Engineer: The target is a P-II family nitrogen regulator from Euryarchaeota, and our nanobody covers a helical patch where charged side chains surround a proline and a phenylalanine.

Target: MKMIKAIIREERVPFVKKALTDKNIYGMTLLPAMGRGSQGGIHLQFRGGILNIDMLPKVMMEVIIPDDLEETVIHQILSSAKTGREGDGKIFIIPVNESHRIRTGEVEV

Starting nanobody: QVQLVETGGGLVQPGGSLRLSCTASGFIFNILYMTWYRQAPGKQRELVAVIVVSSGAINYTDSVRGRFTISRDNTKNMVYLQMNSLKPEDTAVYYCNVDDSPSWGQGTQVTVSS

Here is the predicted structure of the unmutated complex.
């Protein structure tokens, strides 16, 4: 199984949730995050000075899925989270050896 | 137990404008985002616009970008949708929501025709 870890814009979260729900993928965890892109944040000019915004609010979305859903989930997140502007985020694919359901002890590999 | 009331729909000509309003009431704690959806006859409900409550960040579905503007009243759990340059394909019942609540209002009908 795989964990899909996506760092996305806050305002795109409802679009991504809808895209995944439309594919009958419901299980997810959202974590608030602060991110700094490879460009070193945002630099704003203000009345003879520069205002630097180093960290930006993002959401880390985590979806754990069987291997056969990997391509579908990646495609839906890419298409629904994209704005075309810098800071759209990234998706990471992480192998997961097994999961244990706390309520039942059910194990999935 | 969120109650949602949408108003401001109507009949307009292509190129016209409408302003929709939504009031959210009931037990509402820690709202993360407010949304507008629309549903045309025979189609699934479509997410149209999002505003994040804490940051004010906004986004839209592509078909309305540059024509529609979402806004909110920070003091009253109200959200608005200003719709400009309306097209026949915008004809739908419009619904608001908070945090994708399972409760929906009756919606407000927007009809764009000559």
């Amino acid at each position: 199984m795989k964990m899909i870890k996506a760092i996305i814009r806050e305002e795109r979260v409802p679009f991504v949730k809808k895209a995944l729900t439309d594919k009958n993928i419901y299980g997810m965890t959202l974590l608030p995050a602060m991110g700094r892109g490879s460009q070193g944040g945002i630099h704003l000019q203000f009345r003879g000075g520069i205002l630097n915004i180093d960290m930006l609010p993002k959401v880390m979305m985590e979806v754990i899925i069987p291997d056969d859903l990997e391509e579908t989930v990646i495609h839906q997140i890419l298409s629904s989270a994209k704005t075309g502007r810098e800071g759209d985020g990234k998706i990471f694919i992480i192998p997961v050896n097994e999961s244990h359901r706390i309520r039942t002890g059910e194990v999935e590999v | 137990q969120v109650q949602l009331v949408e108003t401001g729909g109507g009949l307009v000509q292509p190129g016209g404008s409408l302003r929709l309003s939504c009031t959210a009431s009931g037990f509402i704690f820690n709202i993360l985002y407010m949304t507008w959806y629309r549903q045309a006859p025979g189609k699934q409900r479509e997410l149209v616009a999002v505003i994040v409550v804490s940051s004010g960040a906004i986004n839209y579905t592509d078909s309305v970008r540059g024509r529609f503007t979402i806004s909110r009243d920070n003091t009253k759990n109200m959200v608005y949708l200003q719709m400009n340059s309306l097209k026949p394909e915008d004809t739908a019942v419009y619904y608001c929501n908070v945090d994708d609540s399972p409760s929906w209002g009756q919606g407000t009908q927007v009809t764009v025709s000559s």

How do they meet?

Analyst: Binder Y33, L47 and V50 cover target P14, with L47 and V50 also reaching F15. CDR2 lies along target E10, E11 and R12, while binder D100 pairs with target K17. Numbering is sequential along each chain, not an antibody scheme. All structures and binding effects here are computed and would need experimental confirmation.

Engineer: What does the first step, I58T with N59T in CDR2, do?

Analyst: It ranks far worse than the start. Binder I58 only grazes target E11, while N59 touches E11 and hydrogen-bonds to R12. The variant has no reliable placement, so its contacts are unknown.

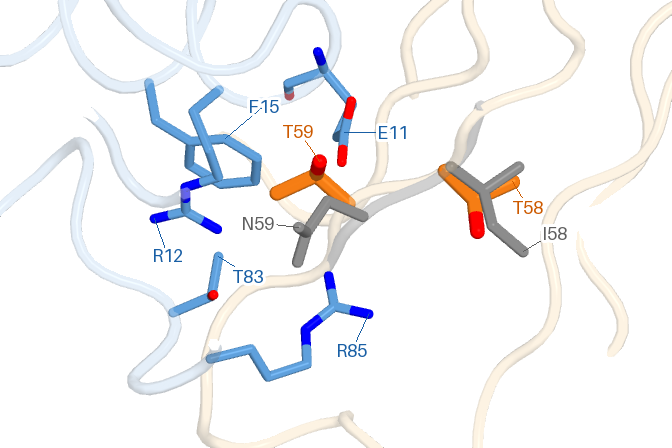
I58T and N59T overlaid on the earlier pose near target E11, R12 and F15, with old side chains gray, new ones orange and target residues blue. These views use one predicted model apiece and draw its polar contacts as dashes; a bond that most other predictions lack is treated as absent in the text.

Engineer: And N59T with F29S in CDR1?

Analyst: That pair ranks better and becomes the best design so far. T59 keeps asparagine's contacts and adds target F15, plausibly because threonine offers a methyl group beside its hydroxyl. Binder V50 also gains target E11, and binder T61 gains F15. Position 29 has no stable contact before or after, but neither substitution can take sole credit.

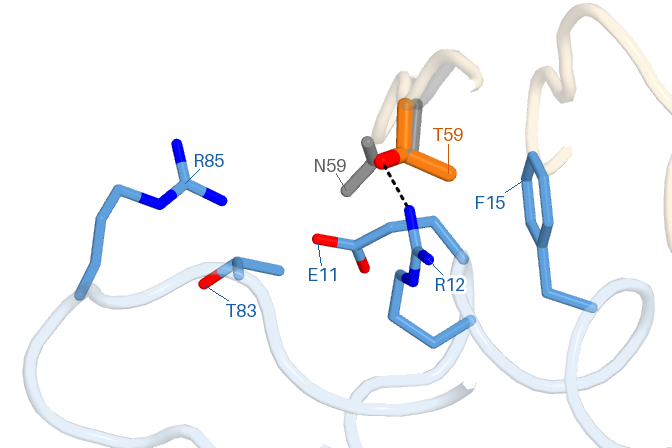
N59T beside target E11, R12 and F15.

Engineer: Carrying both forward, what about Y33V in CDR1 with S55A in CDR2?

Analyst: Computed binding goes down sharply, with no dependable pose. Binder Y33 hydrogen-bonds to target K17, and binder S55 to target E10. Neither new side chain can make such a bond.

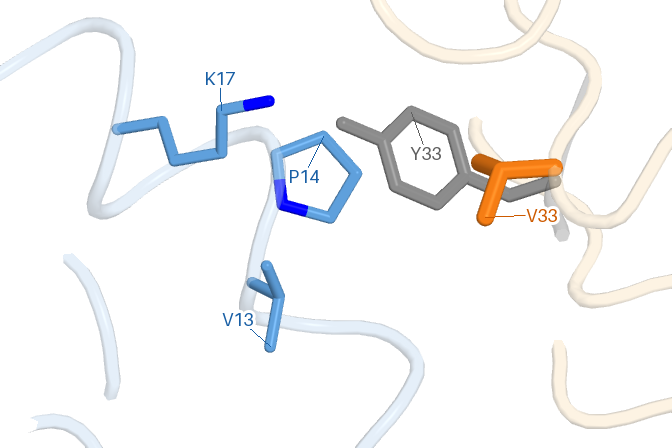
Y33V overlaid on the earlier pose near target V13, P14 and K17.

Engineer: How about Y33E with T59N?

Analyst: It is predicted to be very damaging, and the binder's position becomes uncertain. Glutamate could in principle pair with target K17, but has no ring to cover P14. Restoring asparagine may also give up target F15.

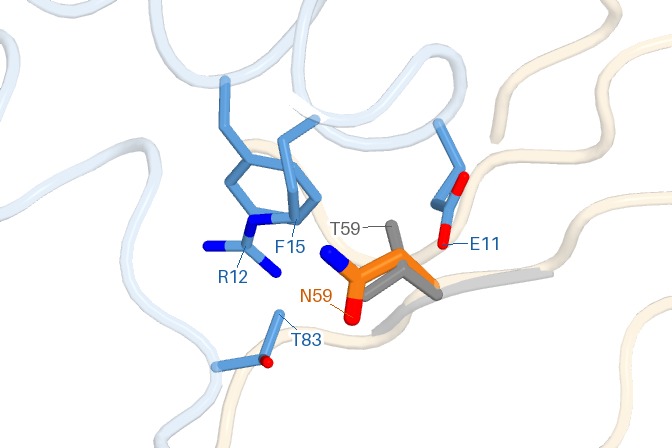
T59N overlaid on the earlier pose near target E11, R12 and F15.

Engineer: What do I58H and T59H do together?

Analyst: They come out far behind in the prediction, without a trustworthy pose. A histidine ring may be too bulky where T59 fits among target E11, R12 and F15, though I58H could also be responsible.

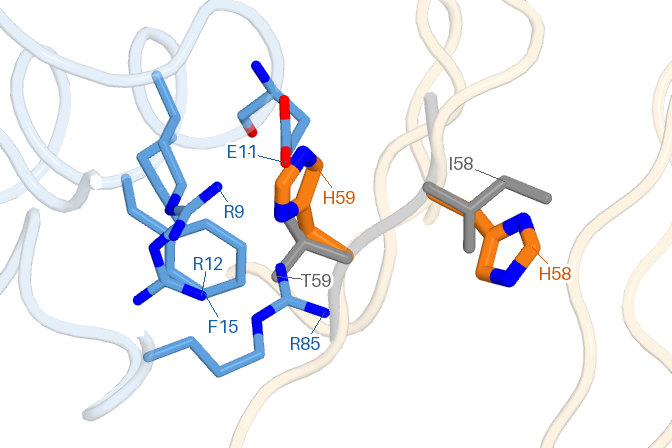
I58H and T59H overlaid on the earlier pose near target E11, R12 and F15.

Engineer: And V50L with S55N, both in CDR2?

Analyst: The predicted effect is strongly negative. Binder V50 rests against target E11, P14 and F15, and S55 bonds to target E10. Longer side chains may crowd these spots, but there is no reliable new geometry to confirm it.

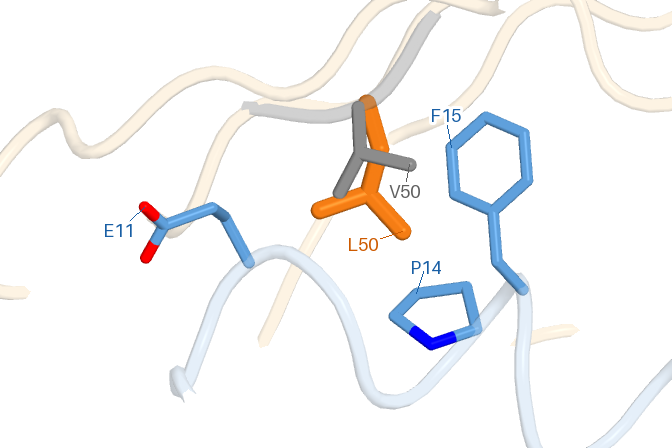
V50L overlaid on the earlier pose near target E11, P14 and F15.

Engineer: What happens with V52I in CDR2 and D100R in CDR3?

Analyst: This step ranks far worse and yields no convincing complex. Arginine removes the acid of the salt bridge with target K17 and could repel that lysine. Isoleucine also adds bulk where V52 meets target E10 and E11.

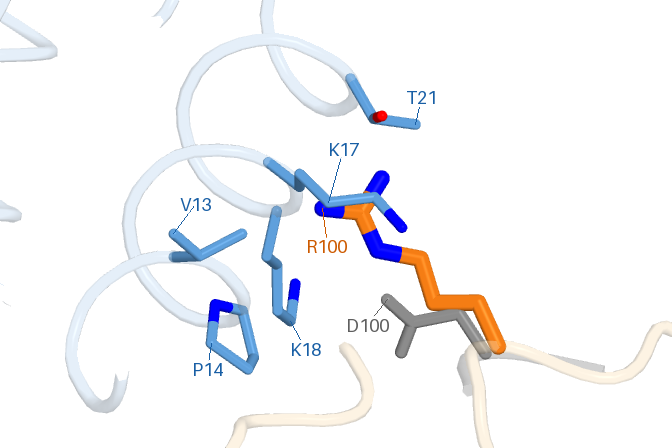
D100R overlaid on the earlier pose near target P14, K17 and K18.

Engineer: How does Y33F with T59I fare?

Analyst: Computed binding drops steeply, leaving the pose unresolved. Each substitution removes a hydroxyl, from residues that hydrogen-bond to target K17 and R12 respectively. Nonpolar packing alone may not suffice at one or both positions.

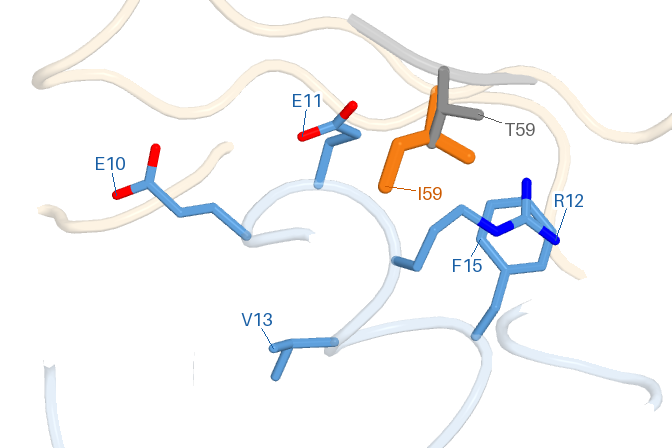
T59I overlaid on the earlier pose near target E11, R12 and F15.

Engineer: And A57K alone, in CDR2?

Analyst: It is predicted to be highly damaging. A57 sits against target E11, so lysine might seem a natural partner, yet no credible pose emerges. I infer that small size matters more here than opposite charge.

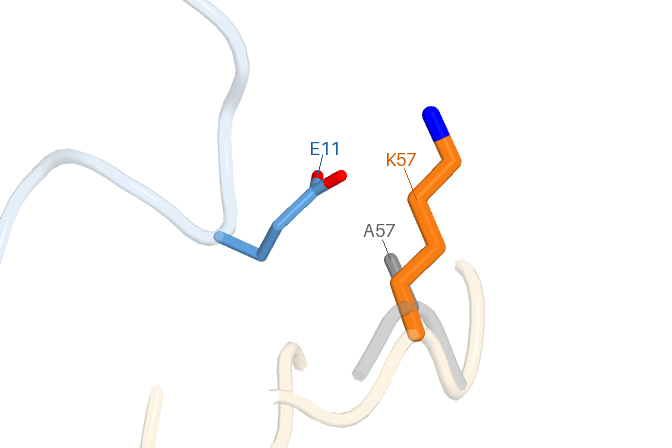
A57K beside target E11.

Engineer: What about V50A with A57L?

Analyst: That falls far behind in the prediction and cannot be placed reliably. Alanine may leave a gap over target P14 and F15, while leucine may crowd target E11, as suspected for lysine.

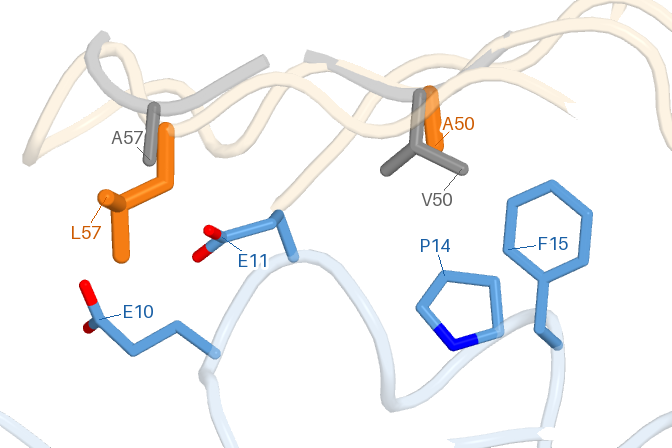
V50A and A57L overlaid on the earlier pose near target E11, P14 and F15.

Engineer: And I58T with T59N?

Analyst: It ranks far worse, with no secure pose. Reverting T59 may cost the target F15 contact, but the starting design does dock with asparagine. That casts suspicion on I58T: although isoleucine hardly reaches target E11, it might support the shape of CDR2.

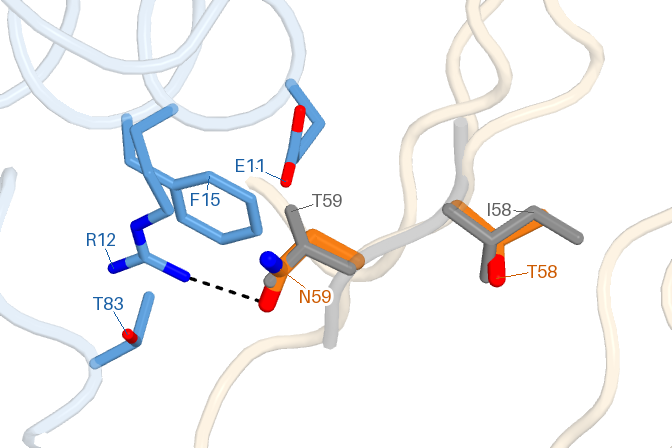
I58T and T59N near target E11, R12 and F15.

Engineer: What does Y33I do by itself?

Analyst: Its predicted effect is strongly negative, and the new contacts are undetermined. This isolates position 33. Isoleucine lacks both tyrosine's ring for target P14 and its hydroxyl for K17, and every replacement so far lacks at least one, suggesting that the combination matters.

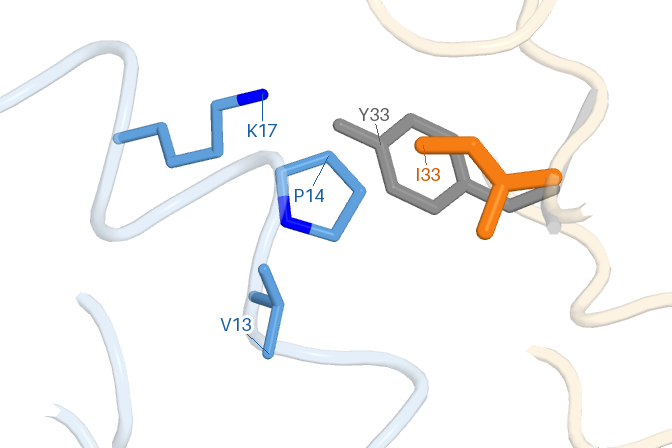
Y33I overlaid on the earlier pose near target V13, P14 and K17.

Engineer: And L32R, next door in CDR1?

Analyst: Computed binding goes up, making this the best design so far. Neither leucine nor arginine touches the target consistently, while binder T35 loses contact with target P14 and binder V50 with target E11. The contacts do not explain the gain.

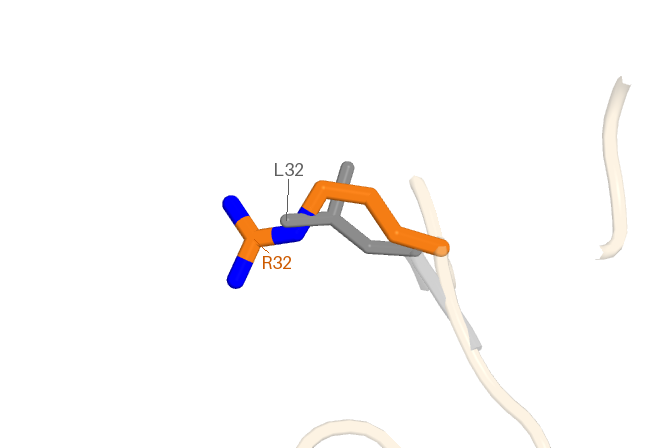
L32R, with no target residue close enough to be drawn.

Engineer: With R32 kept, what does S54A in CDR2 do?

Analyst: It is predicted to be tolerated, ranking about the same, and is not kept. Serine only brushes target E10 and alanine makes no lasting contact, so there seems little to lose.

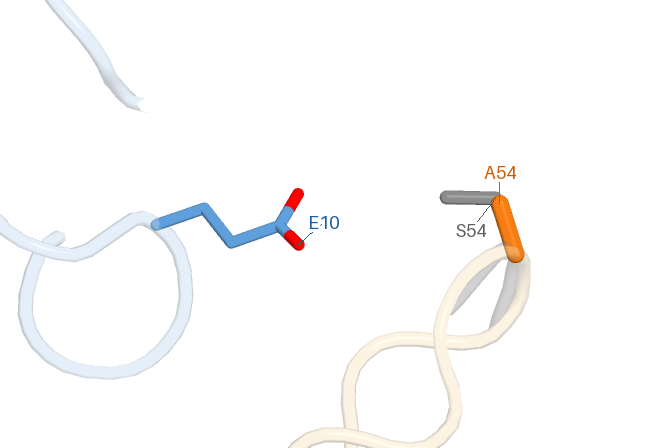
S54A near target E10.

Engineer: And S54E with S55T?

Analyst: Computed binding is essentially unchanged, so the best design so far stands. E54 makes no stable target contact. T55 retains the hydrogen bond to target E10 and also leans against it, consistent with threonine preserving serine's hydroxyl.

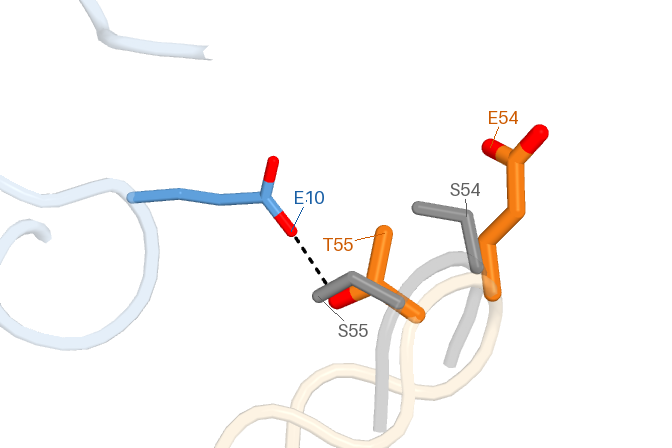
S54E and S55T near target E10.

Engineer: What about Y33L with V52A?

Analyst: The pair ranks far worse and has no dependable placement. In the best design so far, Y33 now hydrogen-bonds to the backbone of target E10 and lies against E10, V13 and P14. Leucine's side chain cannot make that bond, and alanine would probably cover less of target E10 and E11 than V52 does.

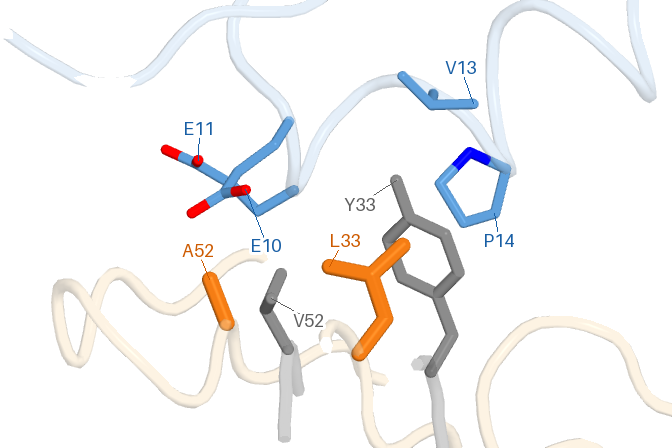
Y33L and V52A near target E10, E11, V13 and P14.

Engineer: Which design is best overall?

Analyst: The one carrying F29S, L32R and N59T. It ranks far better than the start, with moderate confidence in its predicted interface.

Final nanobody: QVQLVETGGGLVQPGGSLRLSCTASGFISNIRYMTWYRQAPGKQRELVAVIVVSSGAITYTDSVRGRFTISRDNTKNMVYLQMNSLKPEDTAVYYCNVDDSPSWGQGTQVTVSS

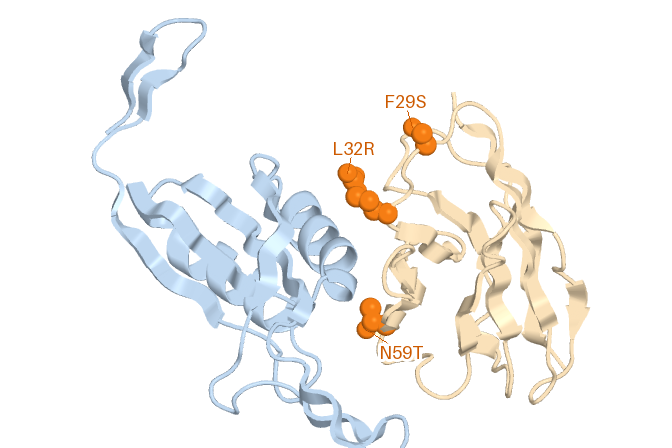
The final complex, with the target pale blue, the binder pale orange and the side chains of F29S, L32R and N59T as orange spheres.

Engineer: So what does this target want from a binder?

Analyst: The predictions favor nonpolar cover for target P14 and F15 from binder L47 and V50, with tyrosine at 33 supplying both a ring and a hydrogen bond. Along target E10 to R12, they favor compact side chains: valine at 52, alanine at 57, serine or threonine at 55, and threonine at 59. Acidic D100 complements target K17. The framework contributes too, with binder Y37 and R45 meeting target K18, Y60 meeting R12, and T61 meeting F15.

Binder position 54 tolerates change, while S29 and R32 belong to the favored design without stable contacts. The clearest substitutions to avoid are Y33I and A57K. Paired substitutions argue, less directly, against resizing V50 or V52, replacing I58, removing the hydroxyl at 55 or 59, and reversing the charge at 100.